User: Which surface of the target does this minibinder cover? The target is an ABM domain-containing protein from Pseudomonadota, possibly a single domain of it.

Target: MKMELFDARSVTDDKAIYLVNVVQVNEGAQDLAIEILEEAVSYVARTYSAFQWSRLIKSTDGKTVINQAQWSDQKQFESLFQDEEFLSRYRRLEEADTWEYHLYGVAEYITPETALQKVG

Starting binder: SEGDSEEDRLREAVANIMMFIMNKGKPSAELISENEKEILSVLKKKGFTEKEILKAIKKLKKLLQ

Expert: It covers a helical stretch of the target, including Lys75, Glu78, Phe81, Gln82 and Tyr90, and a neighbouring strand carrying Trp99 and Tyr101. The binder's first helix makes most of the contact, helped by its third. All structures and outcomes here are computed, so each verdict reflects a prediction and not an experiment. Each mutant is compared with the parent, the best design so far.

User: What does Ser33Lys do in the binder's second helix?

Expert: Ser33 has no stable contact with the target, and the edit is predicted to be neutral. Lysine makes none either, which probably explains why. The parent stays.

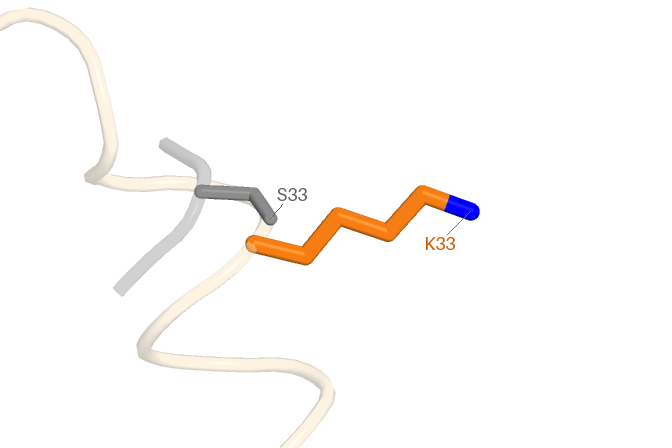
Ser33Lys, with the old side chain gray and the new one orange; target residues, blue in close-ups, are too distant to appear here. In every panel, a dashed line is a polar contact in that particular model; the description keeps to bonds found in a majority of the models.

User: What about Met18Trp with Asn23Ile?

Expert: In the first helix, Met18 rests on the target's Phe81, and Asn23 hydrogen-bonds to its Tyr101 backbone. This mutant is far less likely to bind, by the model, and is dropped. No reliable pose emerges. Tryptophan may be too bulky, and isoleucine's side chain cannot hydrogen-bond, but their effects cannot be separated.

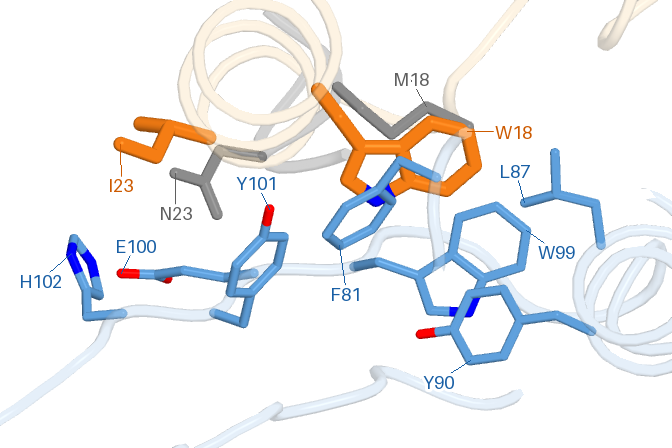
Met18Trp and Asn23Ile, with target residues including Phe81, Tyr90, Trp99 and Tyr101.

User: And Glu12His with Asn23Gln?

Expert: Glu12, in the first helix, lies against the target's like-charged Glu78, while Asn23 has that backbone bond. The pair is predicted to improve binding and becomes the parent. His12 hydrogen-bonds to Glu78, whereas Gln23 only grazes the target strand. Replacing repulsion with a hydrogen bond is a plausible reason, though neither edit is tested alone.

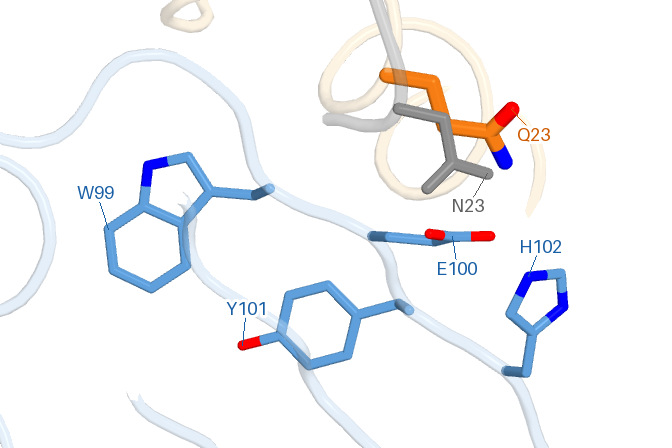
Asn23Gln beside target Trp99, Glu100, Tyr101 and His102.

User: How does Met18Tyr fare?

Expert: Met18 leans on target Phe81. With tyrosine the modelled interaction gets weaker, so methionine stays. The ring reaches the target's Leu87 and Tyr90 as well as Phe81, but a flexible chain may fit this hydrophobic patch better than a rigid, polar-tipped ring.

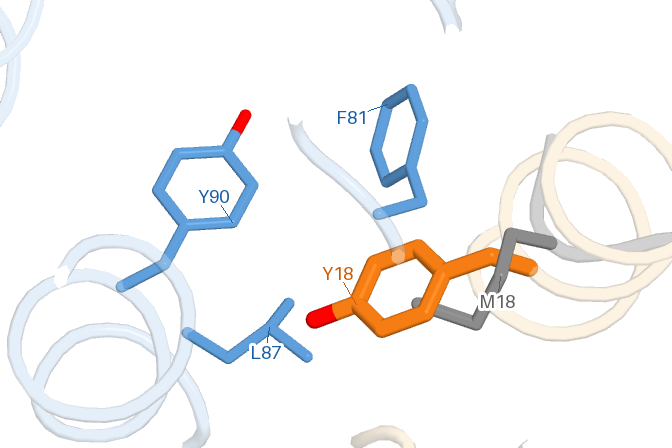
Met18Tyr with target Phe81, Leu87 and Tyr90.

User: What happens with Leu63Tyr in the third helix?

Expert: Leu63 sits against the target's Gln82 and Glu84. The edit is predicted to be strongly deleterious and is not kept. Tyrosine retains Gln82 but loses Glu84, perhaps because its ring cannot settle where leucine does.

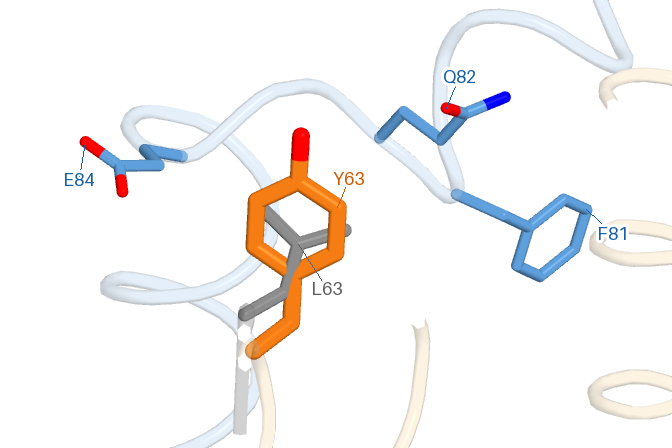
Leu63Tyr near target Phe81, Gln82 and Glu84.

User: What about His12Leu with Gln23Tyr?

Expert: His12 hydrogen-bonds to target Glu78, and Gln23 brushes the target's Thr98, Trp99 and Tyr101. Together the edits are predicted to impair binding severely, leaving the parent in place. The binder cannot be placed with confidence. Leucine cannot supply histidine's hydrogen bond, and tyrosine may crowd the strand; either could matter.

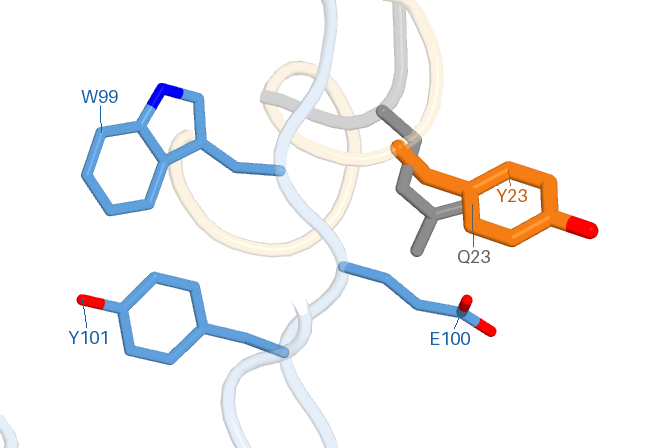
Gln23Tyr beside target Trp99, Glu100 and Tyr101.

User: And His12Tyr alone?

Expert: His12 both nestles against target Glu78 and bonds to it. The modelled interaction gets much weaker, so histidine is retained. Tyrosine only skims the target's Gln74 and Glu78. Although it can donate a hydrogen bond, its hydroxyl probably sits too far out.

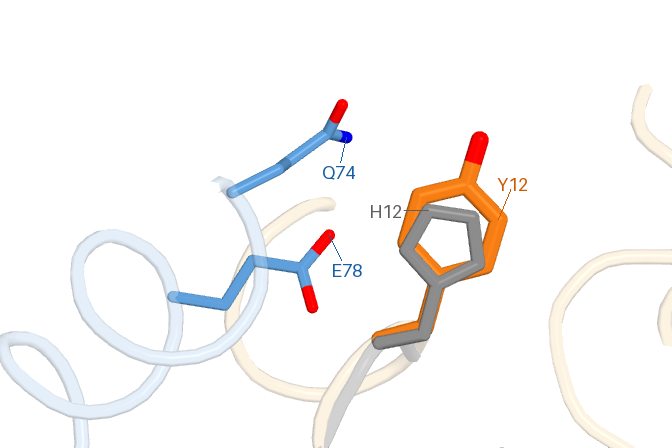
His12Tyr with target Gln74 and Glu78.

User: What does Ile21Met do?

Expert: Ile21 is in the first helix but has no lasting target contact. The edit is predicted to be neutral and is not carried forward. Methionine also stays off the target, which may explain the indifference, although the binder's Met22 gains contact with target Phe81.

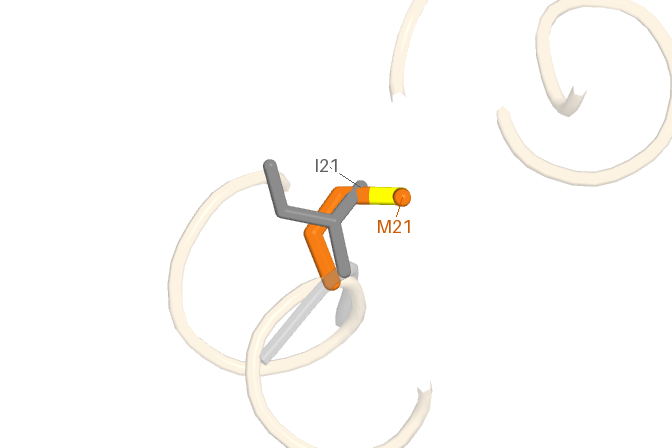
Ile21Met, with no target residue near enough to draw.

User: How about Lys59Arg?

Expert: Lys59, in the third helix, lies along target Gln82 and hydrogen-bonds to it. By the model, the mutant is much less likely to bind, and lysine stays. There is no dependable pose to explain this. Since the charge is preserved, arginine's larger, flatter tip may be the difficulty.

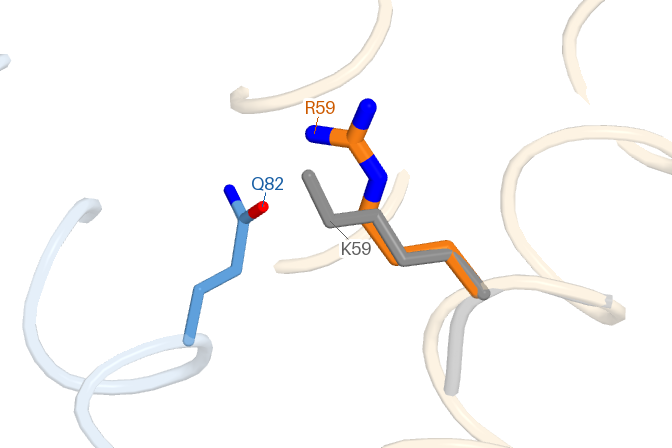
Lys59Arg laid onto the parent's pose, beside target Gln82.

User: What about Asp8Ala with Ala15Gln?

Expert: In the first helix, Asp8 forms a salt bridge with target Lys75, and Ala15 tucks against target Glu78 and Phe81. The pair is predicted to be highly deleterious and is discarded. No trustworthy arrangement appears. Losing the bridge, forcing glutamine into a tight space, or both could be responsible.

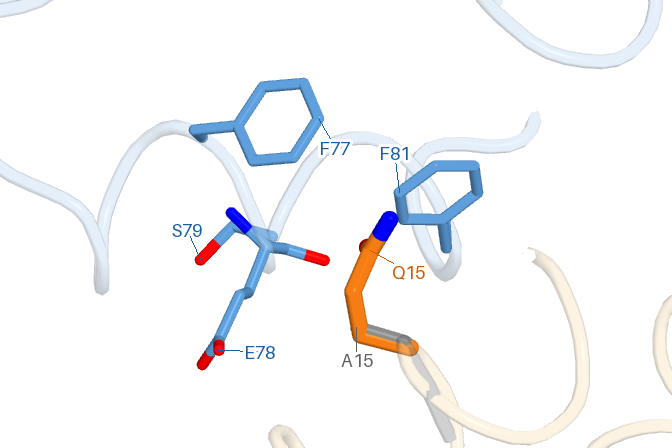
Ala15Gln laid onto the parent's pose, with target Phe77, Glu78, Ser79 and Phe81.

User: And Arg11His with Lys26Gly?

Expert: Arg11, in the first helix, forms a salt bridge with the target's Glu78 and touches its Lys75 and Ser79. Lys26, in a loop, grazes target Leu93 and Glu94. The modelled interaction gets far weaker, so the parent stands. His11 hydrogen-bonds to target Gln82 instead, Gly26 hardly reaches target Trp99, and the binder's Met22 loses target Tyr101. The missing salt bridge is a likely contributor, though glycine may also loosen the loop.

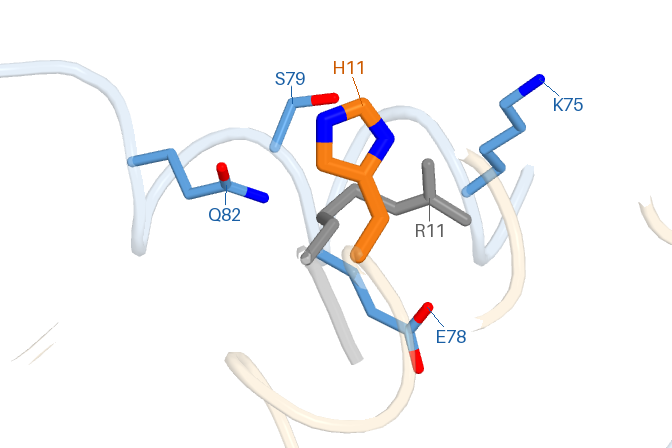
Arg11His with target Lys75, Glu78, Ser79 and Gln82.

User: What happens with Val14Ile and Met22Phe?

Expert: Both are in the first helix, where Val14 touches target Phe81 and Gln82, and Met22 meets target Tyr90, Trp99 and Tyr101. The mutant is more likely to bind, by the model, and becomes the parent. Phe22 keeps those aromatic neighbours and adds Phe81. Ile14 touches only Gln82, against which the binder's Lys59 no longer packs. A ring plausibly fills the aromatic cluster better, but the credit belongs to the pair.

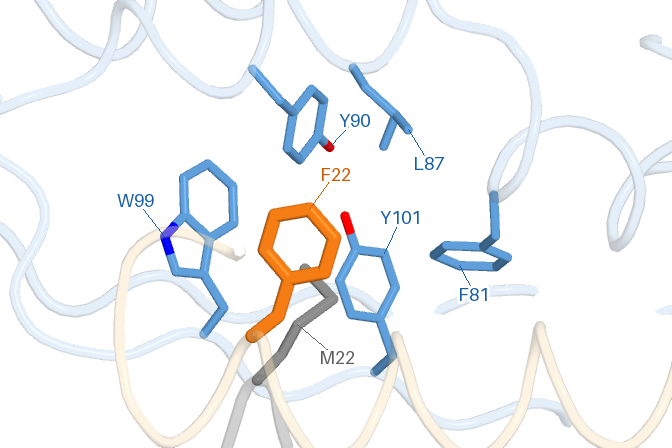
Met22Phe among target Phe81, Leu87, Tyr90, Trp99 and Tyr101.

User: How does Lys26Met fare?

Expert: In this parent, Lys26 rests on target Arg91, bonds to its backbone and forms a salt bridge with target Glu94. The edit is predicted to be beneficial and is carried forward. Methionine gives up the polar links and lies against the target's Arg91 and Trp99. Covering tryptophan with a nonpolar chain may be worth more than bonds that compete with water.

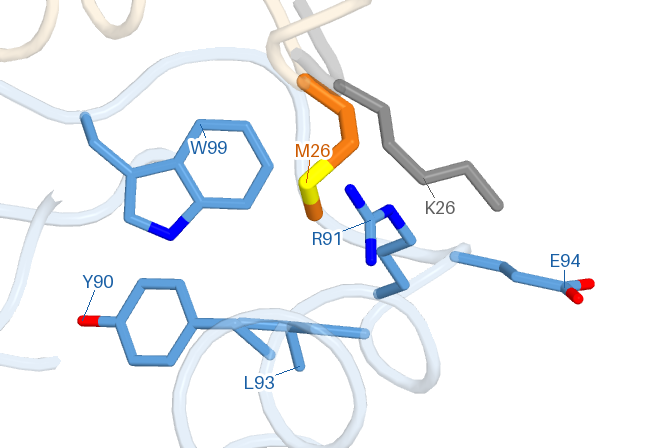
Lys26Met with target Tyr90, Arg91, Leu93, Glu94 and Trp99.

User: What about Ile14Met with Gln23Ser?

Expert: Ile14 contacts target Gln82, and Gln23 shares a backbone-to-backbone hydrogen bond with target Trp99. The modelled interaction is about unchanged, and the parent stays. Both contacts persist, although the binder's Lys59 loses its bond to Gln82. A backbone bond needs no particular side chain, which may be why serine is tolerated.

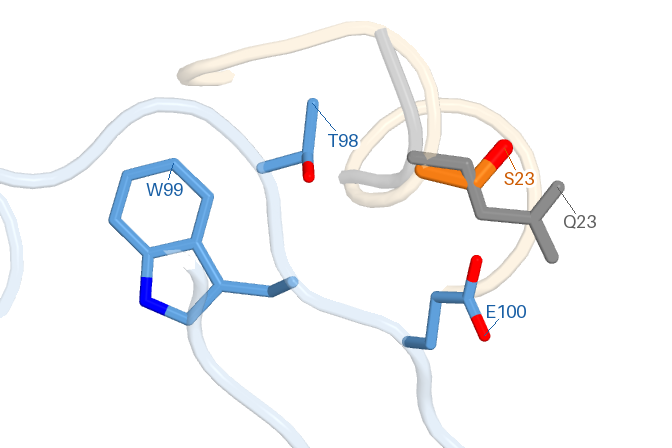
Gln23Ser beside target Thr98, Trp99 and Glu100.

User: And Met19Pro with Phe22Met?

Expert: Met19, in the first helix, covers target Phe81 and Tyr101, and Phe22 occupies the aromatic cluster. The edits are predicted to impair binding greatly and are dropped. Pro19 keeps only Tyr101, and Met22 loses Phe81 and Tyr101, although the binder's Ile14 and Ala15 gain contacts there. Proline may distort the helix, compounding the loss of the ring.

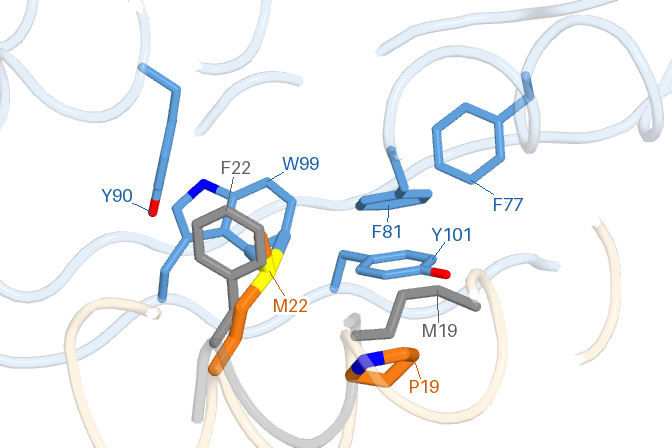
Phe22Met and Met19Pro with target Phe77, Phe81, Tyr90, Trp99 and Tyr101.

User: What does Ala15Pro do?

Expert: Ala15 fits against target Glu78 and Phe81. The mutant is far less likely to bind, by the model, so alanine remains. Proline touches the same residues, but the binder's Arg11 and His12 stop packing against Glu78, and its Met18 loses target Leu87. Lacking a backbone amide hydrogen, proline probably disturbs the helix and shifts its neighbours.

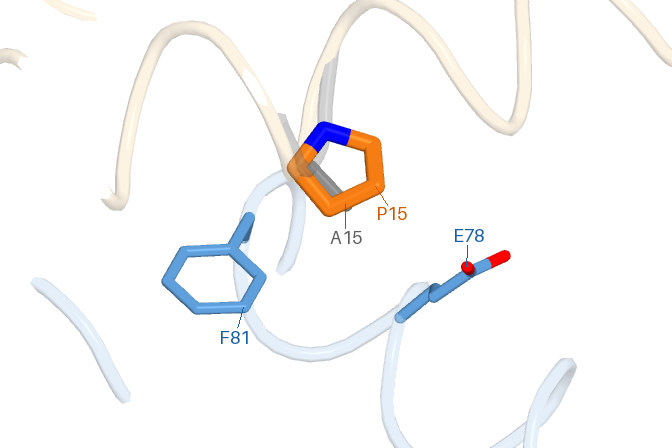
Ala15Pro against target Glu78 and Phe81.

User: How about Ala15Phe with Phe22Met?

Expert: Ala15 touches target Glu78 and Phe81, and Phe22 touches target Phe81, Tyr90, Trp99 and Tyr101. The combination is predicted to be strongly deleterious and is not kept. Phe15 adds the target's Phe77 and Leu103, but Met22 loses Trp99, as does the binder's Gln23 backbone, and its Met18 leaves target Leu87. Despite other new contacts, bulk at position 15 may tilt the helix, though removing the ring at 22 could also contribute.

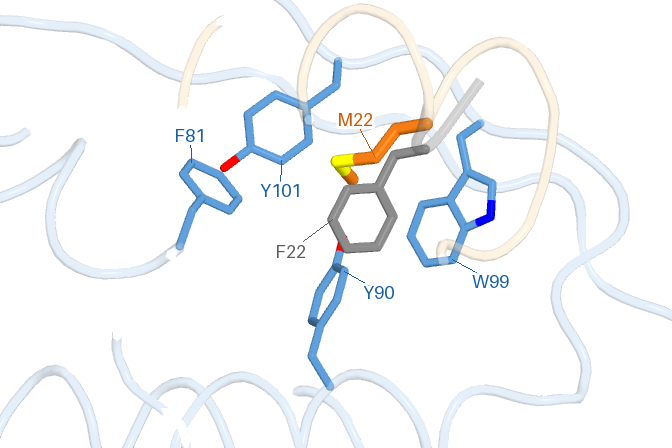
Phe22Met among target Phe81, Tyr90, Trp99 and Tyr101.

User: Which design comes out best overall?

Expert: The one carrying Glu12His, Val14Ile, Met22Phe, Asn23Gln and Lys26Met. By the model, it is far more likely to bind than the starting binder, and its interface is confidently predicted.

Final binder: SEGDSEEDRLRHAIANIMMFIFQKGMPSAELISENEKEILSVLKKKGFTEKEILKAIKKLKKLLQ

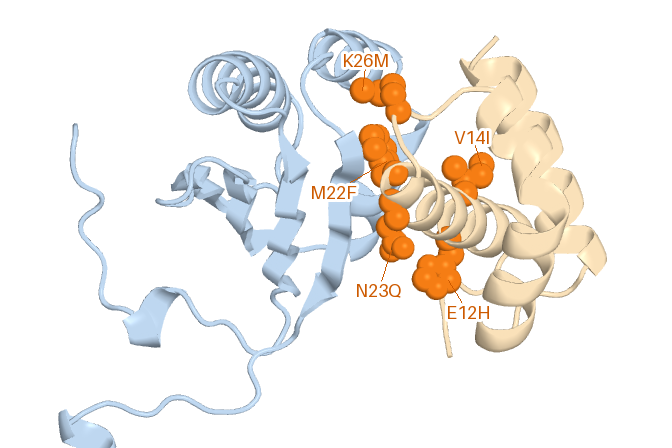
The whole final complex, with the target pale blue, the binder pale orange and side chains that differ from the start as orange spheres.

User: So what does this target want from a binder?

Expert: The predictions favor an unbroken helix with polar residues at one end and hydrophobic ones further along. At the polar end, the binder's Asp8 pairs with target Lys75, while its Arg11 and His12 offer target Glu78 a positive charge and a compact hydrogen-bond donor.

Across the target's Phe81, Tyr90, Trp99 and Tyr101, they favor a small residue at binder position 15, flexible methionines at 18 and 19, an aromatic ring at 22 and a nonpolar chain at 26. The binder's Ile14, Lys59 and Leu63 gather around target Gln82. Support for positions 8, 11, 14, 19 and 22 comes only from paired edits, so it is less certain.

The predictions argue against proline within the first helix, bulky rings at 18 or 63, tyrosine at 12 and arginine at 59, and probably against a large residue at 15 or an acid facing target Glu78. Touching more of the target is not enough: side chains appear to help only when their size and chemistry suit the site.